# Substitutions in a nanobody against a DUF4443 domain-containing protein

The target was a DUF4443 domain-containing protein from Candidatus Naiadarchaeales.

Target sequence: MKTLSAPSFANFSDYDLVKALLLISSEPLGRNQLMKKLELTEASTRSLMKKLAAAKFVKTTTKGISLNSAGAGFVNKIKGVLSGPVQINYGNFSIAFRIVNAASMVSVGLEQRDSAIRAGAAGCLVLVYRGNRLILPGGEGMENVYIDIFNGVSQNFKLAEGDAVIVAFANAKRHAEIGAWAAAKTLLLAKNI

Starting nanobody, numbered sequentially rather than by an antibody scheme: QVQLQQSGGGLVQAGGSLRLSCAASGRDISGQSFGWFRQAPGKEREFVGGIGGLIRTTTYADSVRGRFTISRDDAKATVYLQMNSLKPEDTAVYYCATDFLGFLVDDPEYYDIWGQGTQVTVSS

All structures and outcomes here are computed predictions, untested by experiment.

## Step 1: L101Q

With L101Q in place, the binder was predicted to far outperform the starting design. In CDR3, leucine had rested against target F12, D14, L17 and K51. Glutamine stayed against F12, D14 and L17 while adding hydrogen bonds to the F12 backbone and to K51. This partly polar site probably favored an amide that could bond with groups leucine could only cover. L101Q was carried forward.

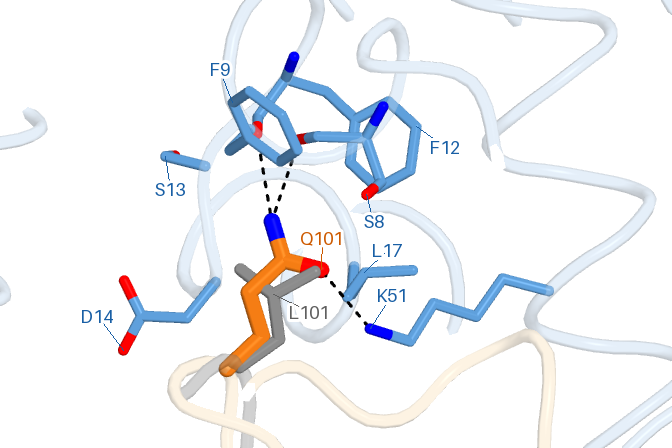
L101Q near target F12, D14, L17 and K51, with the old side chain gray, the new one orange and target residues blue. The close-ups each come from a single predicted structure, whose polar contacts are dashed; the description keeps to bonds found in a majority of the models.

## Step 2: G31Y, L54E and I55F

Swapping in G31Y, L54E and I55F gave a much weaker predicted binder than the best design so far, with no reliable placement on the target. G31 in CDR1 had grazed target K185 and L189. In CDR2, L54 had nestled against target I78, W181, L188 and L189, and I55 against F74, K77 and I193. Burying a charge at 54 was plausibly costly, but either new ring could also have interfered.

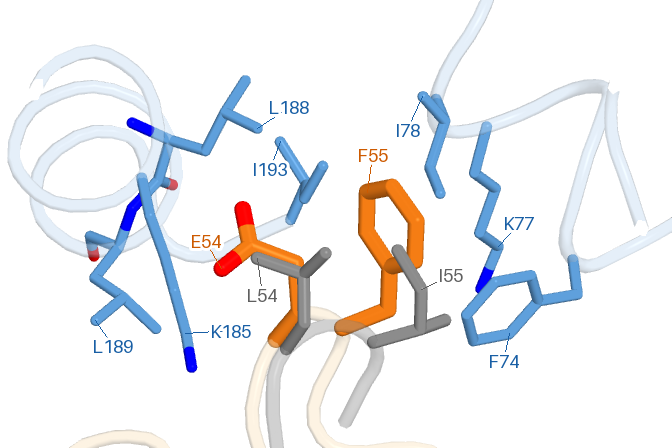
L54E and I55F overlaid on the earlier pose, near target F74, K77, I78, L188 and L189.

## Step 3: L54F, V105W and E109H

Modelled together, L54F, V105W and E109H appeared to impair binding severely. No dependable complex emerged. In CDR3, V105 had lain against target A54 and A55, and E109 against L4. Tryptophan may have been too large for the close approach to those alanines, or phenylalanine for the site around 54, though no substitution could be singled out.

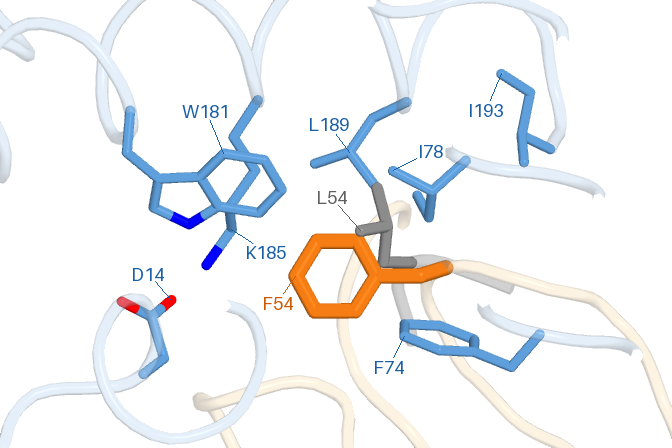
L54F near target F74, I78, W181 and L189.

## Step 4: L54I, L104W and D106E

The variant with L54I, L104W and D106E was predicted to bind far less strongly than the best design so far. Its position on the target was uncertain. In CDR3, L104 had only brushed target A55, while D106 had formed a salt bridge with K56. Glutamate kept the charge but lengthened its reach, tryptophan added bulk, and isoleucine reshaped the hydrophobic contact at 54. Any of these could have mattered.

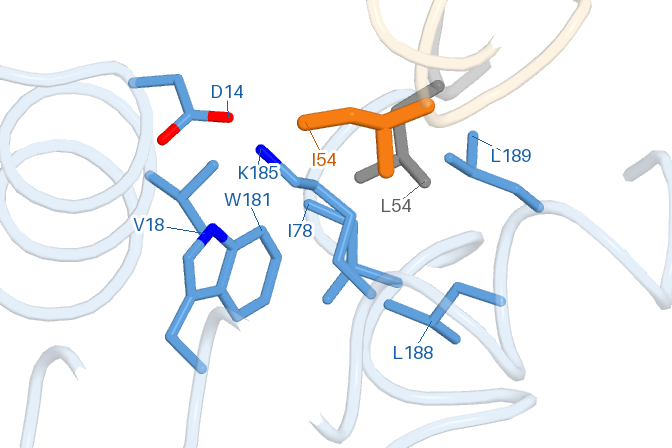
L54I near target I78, W181, L188 and L189.

## Step 5: G31R

The G31R variant, set against the best design so far, was a far weaker predicted binder. The model could not place it reliably, although glycine had made only glancing contact with target K185 and L189. Arginine may have crowded the interface or been repelled by K185, or CDR1 may have needed glycine's backbone flexibility. A lightly contacting position was not necessarily free to change.

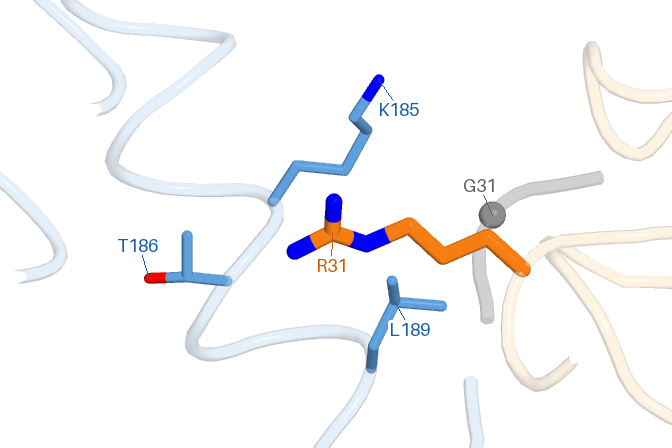
G31R near target K185, T186 and L189.

## Step 6: L54I

With L54I alone in place, the binder fell far short of the best design so far in predicted binding. Isoleucine retained the contact with target W181 and gained F74, but lost I78, L188 and L189. The two side chains are isomers, with isoleucine branching closer to the backbone, so this site appeared to select for shape as well as hydrophobicity. This substitution could by itself have accounted for the loss in step 4.

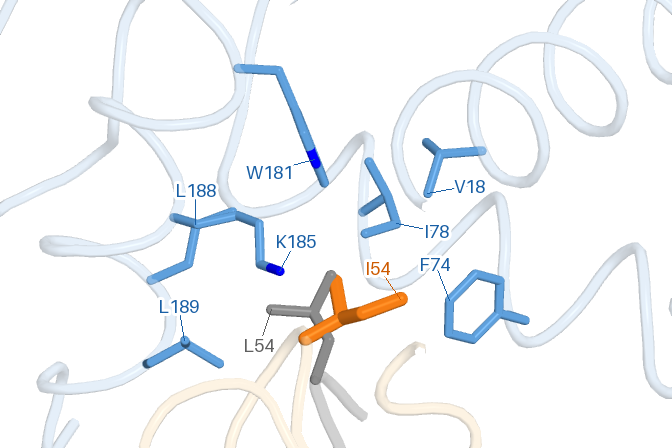
L54I near target F74, I78, W181, L188 and L189.

## Step 7: L54I, R56M and L104F

Introducing L54I, R56M and L104F left a much weaker predicted binder, without a trustworthy binding arrangement. R56 in CDR2 had skimmed target L189, N192 and I193, and L104 had skimmed A55. Removing the charge at 56 and adding a ring at 104 did not compensate for L54I, and their own effects remained unknown.

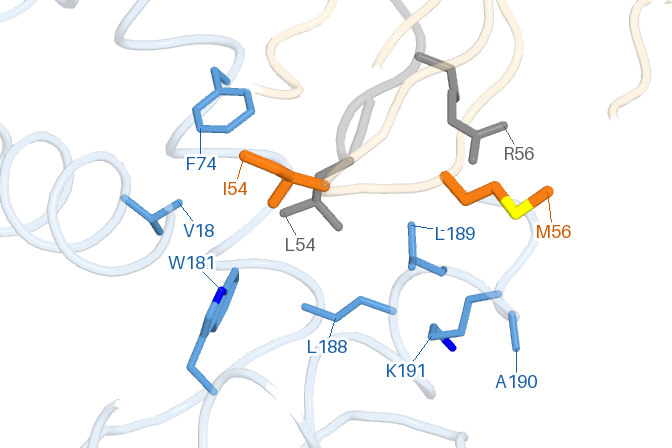
L54I and R56M near target F74, W181, L188 and L189.

## Step 8: Q101V

When Q101V was modelled, it appeared to impair binding. Valine touched only target L17, giving up both the hydrogen bonds and the packing against F12 and D14. Elsewhere, binder F103 gained contacts with target L52 and A55, while binder L54 lost L189. Both valine and leucine had now fared worse than glutamine, suggesting that position 101 benefited from a polar tip with enough reach.

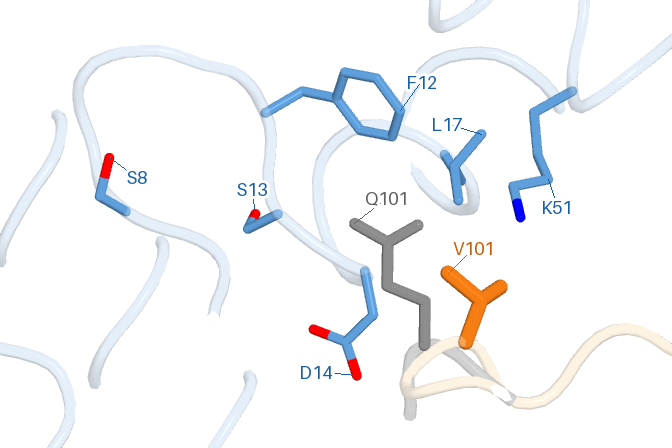
Q101V near target F12, D14, L17 and K51.

## Step 9: I55Y

The I55Y variant was predicted to bind far less strongly than the best design so far. Isoleucine had fitted against target F74, K77 and I193, whereas the tyrosine variant found no convincing position on the target. A long, rigid ring may not have suited the space filled by a compact aliphatic group, which would also be consistent with the I55F-containing variant in step 2.

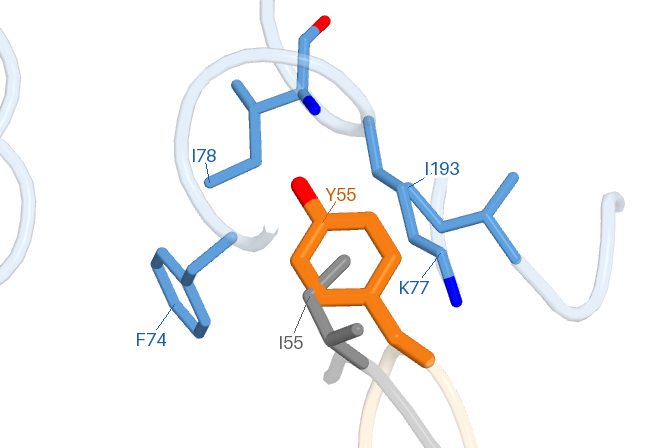
I55Y overlaid on the earlier pose, near target F74, K77, I78 and I193.

## Step 10: R56V, E109D and Y110D

The variant carrying R56V, E109D and Y110D was a much weaker predicted binder than the best design so far. Its placement could not be trusted. Y110 in CDR3 had lain against target K51 and A54, and aspartate, although opposite in charge to lysine, offered little of the ring's surface. That loss may have mattered, but so might shortening R56, or E109 beside target L4.

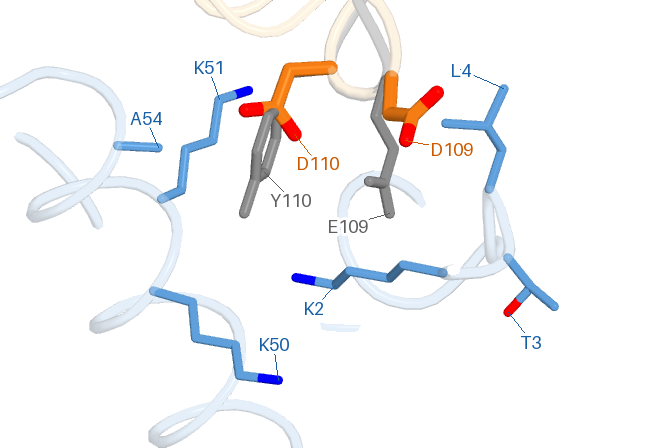
Y110D and E109D overlaid on the earlier pose, near target L4, K50, K51 and A54.

## Step 11: D99L, L104Y and Y110W

With D99L, L104Y and Y110W in place, the binder was predicted to perform far below the best design so far. No reliable complex was obtained. D99 in CDR3 had formed a salt bridge with target K51, which leucine could not replace. Losing it was a plausible cause, but could not be separated from the added bulk at 104, near target A55, and at 110, near K51 and A54.

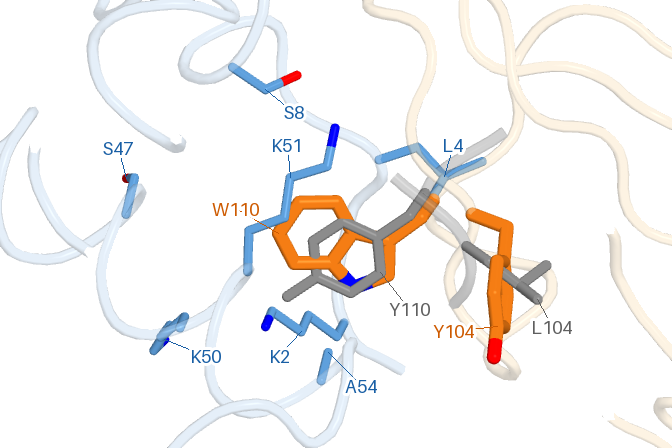
Y110W and L104Y overlaid on the earlier pose, near target S47, K50, K51 and A54.

## Step 12: F103Q

Swapping in F103Q produced a far weaker predicted binder, which the model could not position with confidence. In CDR3, the phenylalanine had sat among target L17, V18, L21, F57 and F74. These side chains offer a ring extensive nonpolar contact but give an amide no good hydrogen-bond partners. The glutamine that suited the mixed surroundings of 101 was probably mismatched with this hydrophobic pocket.

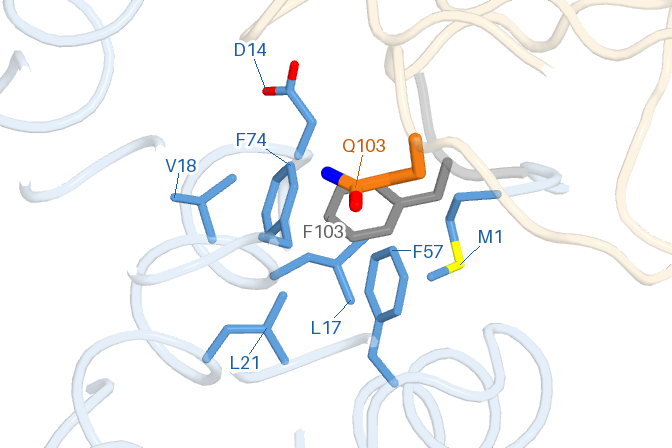
F103Q near target L17, V18, L21, F57 and F74.

## Step 13: T57Q, E109Q and Y110W

Modelled as a set, T57Q, E109Q and Y110W appeared to enhance binding. Position 57 in CDR2 grazed target K77 both before and after, while 109 lost its contact with L4. W110 kept tyrosine's contact with target K51 and exchanged A54 for F12, S47 and K50. In addition, binder V105 reached target K51, and binder D106 formed a backbone-to-backbone hydrogen bond with A54.

Tryptophan's broad ring can lie along lysine side chains, making it a plausible contributor, although it was not isolated. Its presence here also suggested that the loss in step 11 involved D99L or L104Y. All three substitutions were carried forward.

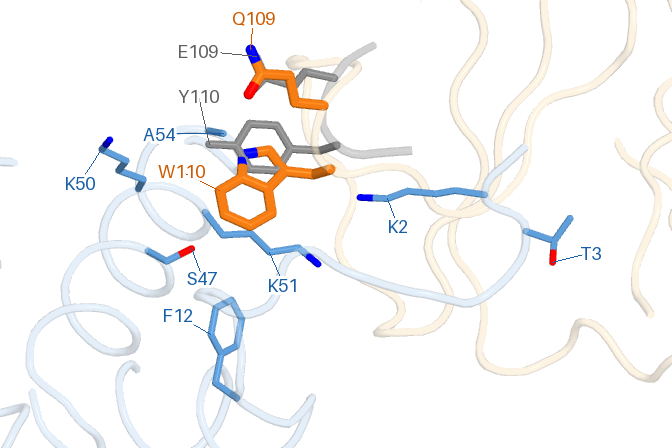
Y110W and E109Q near target F12, S47, K50, K51 and A54.

## Step 14: Q109E

The Q109E variant was predicted to bind about as strongly as the best design so far. Neither glutamine nor the restored glutamate held a lasting contact with the target, which probably explained why the charge mattered so little. The preceding gain therefore seemed to come from Y110W, T57Q or both. Q109 was retained.

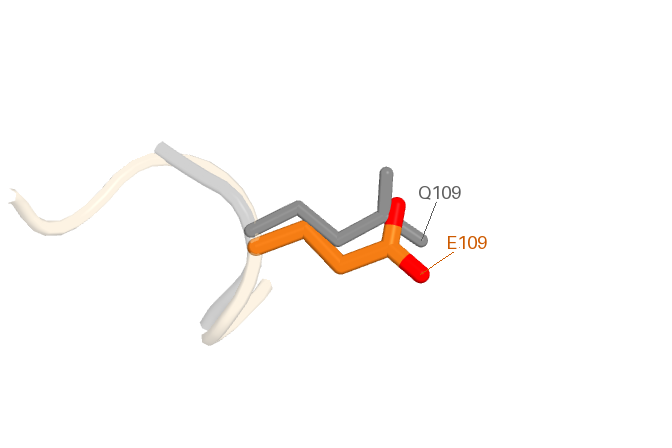
Q109E, with no target residue close enough to be drawn.

## Step 15: L54Y, D99T and F103G

Set against the best design so far, the variant with L54Y, D99T and F103G was a far weaker predicted binder. It had no dependable pose. Tyrosine replaced the leucine beside target W181 and L188, threonine removed the charge paired with K51, and glycine left no side chain for the pocket around L21 and F57. Each change could have been damaging, and their shares were unresolved.

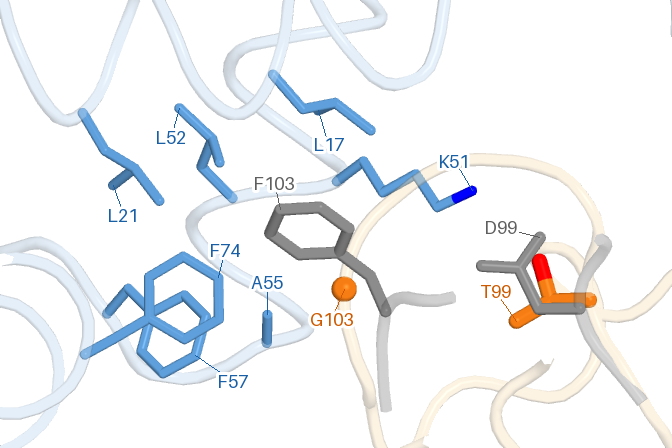
F103G and D99T overlaid on the earlier pose, near target L17, L21, K51, F57 and F74.

## Step 16: L54N

With L54N in place, the binder was predicted to do far worse than the best design so far. The model gave it no reliable location. Asparagine branches at the same point as leucine, but its amide was probably a poor match for target I78, W181, L188 and L189. Together with L54I, this suggested that the site needed both leucine's shape and its nonpolar character.

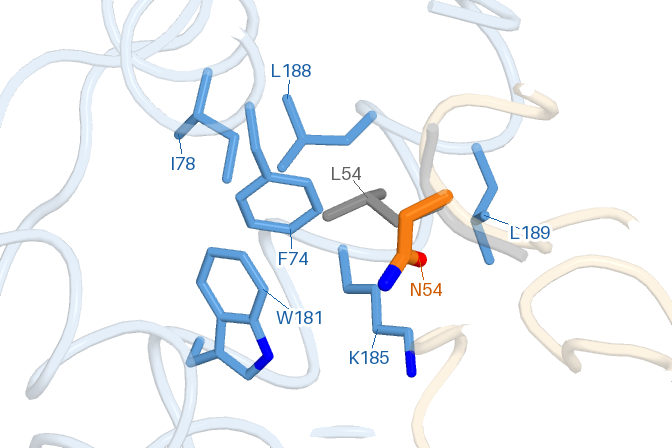
L54N near target I78, W181, L188 and L189.

## What the predictions favored

The best design overall came from step 13 and carried T57Q, L101Q, E109Q and Y110W. It had a confidently modelled interface and far better predicted binding than the starting nanobody.

Final sequence: QVQLQQSGGGLVQAGGSLRLSCAASGRDISGQSFGWFRQAPGKEREFVGGIGGLIRQTTYADSVRGRFTISRDDAKATVYLQMNSLKPEDTAVYYCATDFQGFLVDDPQWYDIWGQGTQVTVSS

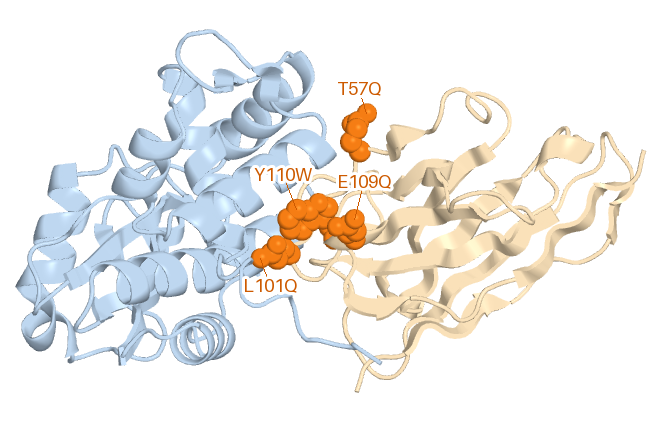
The final complex, with the target pale blue, the binder pale orange and side chains that differ from the start as orange spheres.

The predictions favored keeping the binder's hydrophobic anchors: leucine at 54 against target I78, W181, L188 and L189, isoleucine at 55 against F74, K77 and I193, and phenylalanine at 103 in the pocket formed by L17, V18, L21, F57 and F74.

Beside these, they favored glutamine at 101, hydrogen bonded to target K51 and the F12 backbone. The best design also paired binder D99 and D106 with target K51 and K56, set a small V105 against A54 and A55, and laid W110 across F12, S47, K50 and K51. Changes at those four positions were only made in combination, so their individual importance was less certain. Position 109 accepted glutamine or glutamate about equally.

The predictions argued against polar side chains at 54 or 103, isoleucine at 54, tyrosine at 55, arginine in place of G31, and leucine or valine at 101. Overall, they favored closely fitting nonpolar side chains in the target's hydrophobic sites, with polar groups placed where the target offered them partners.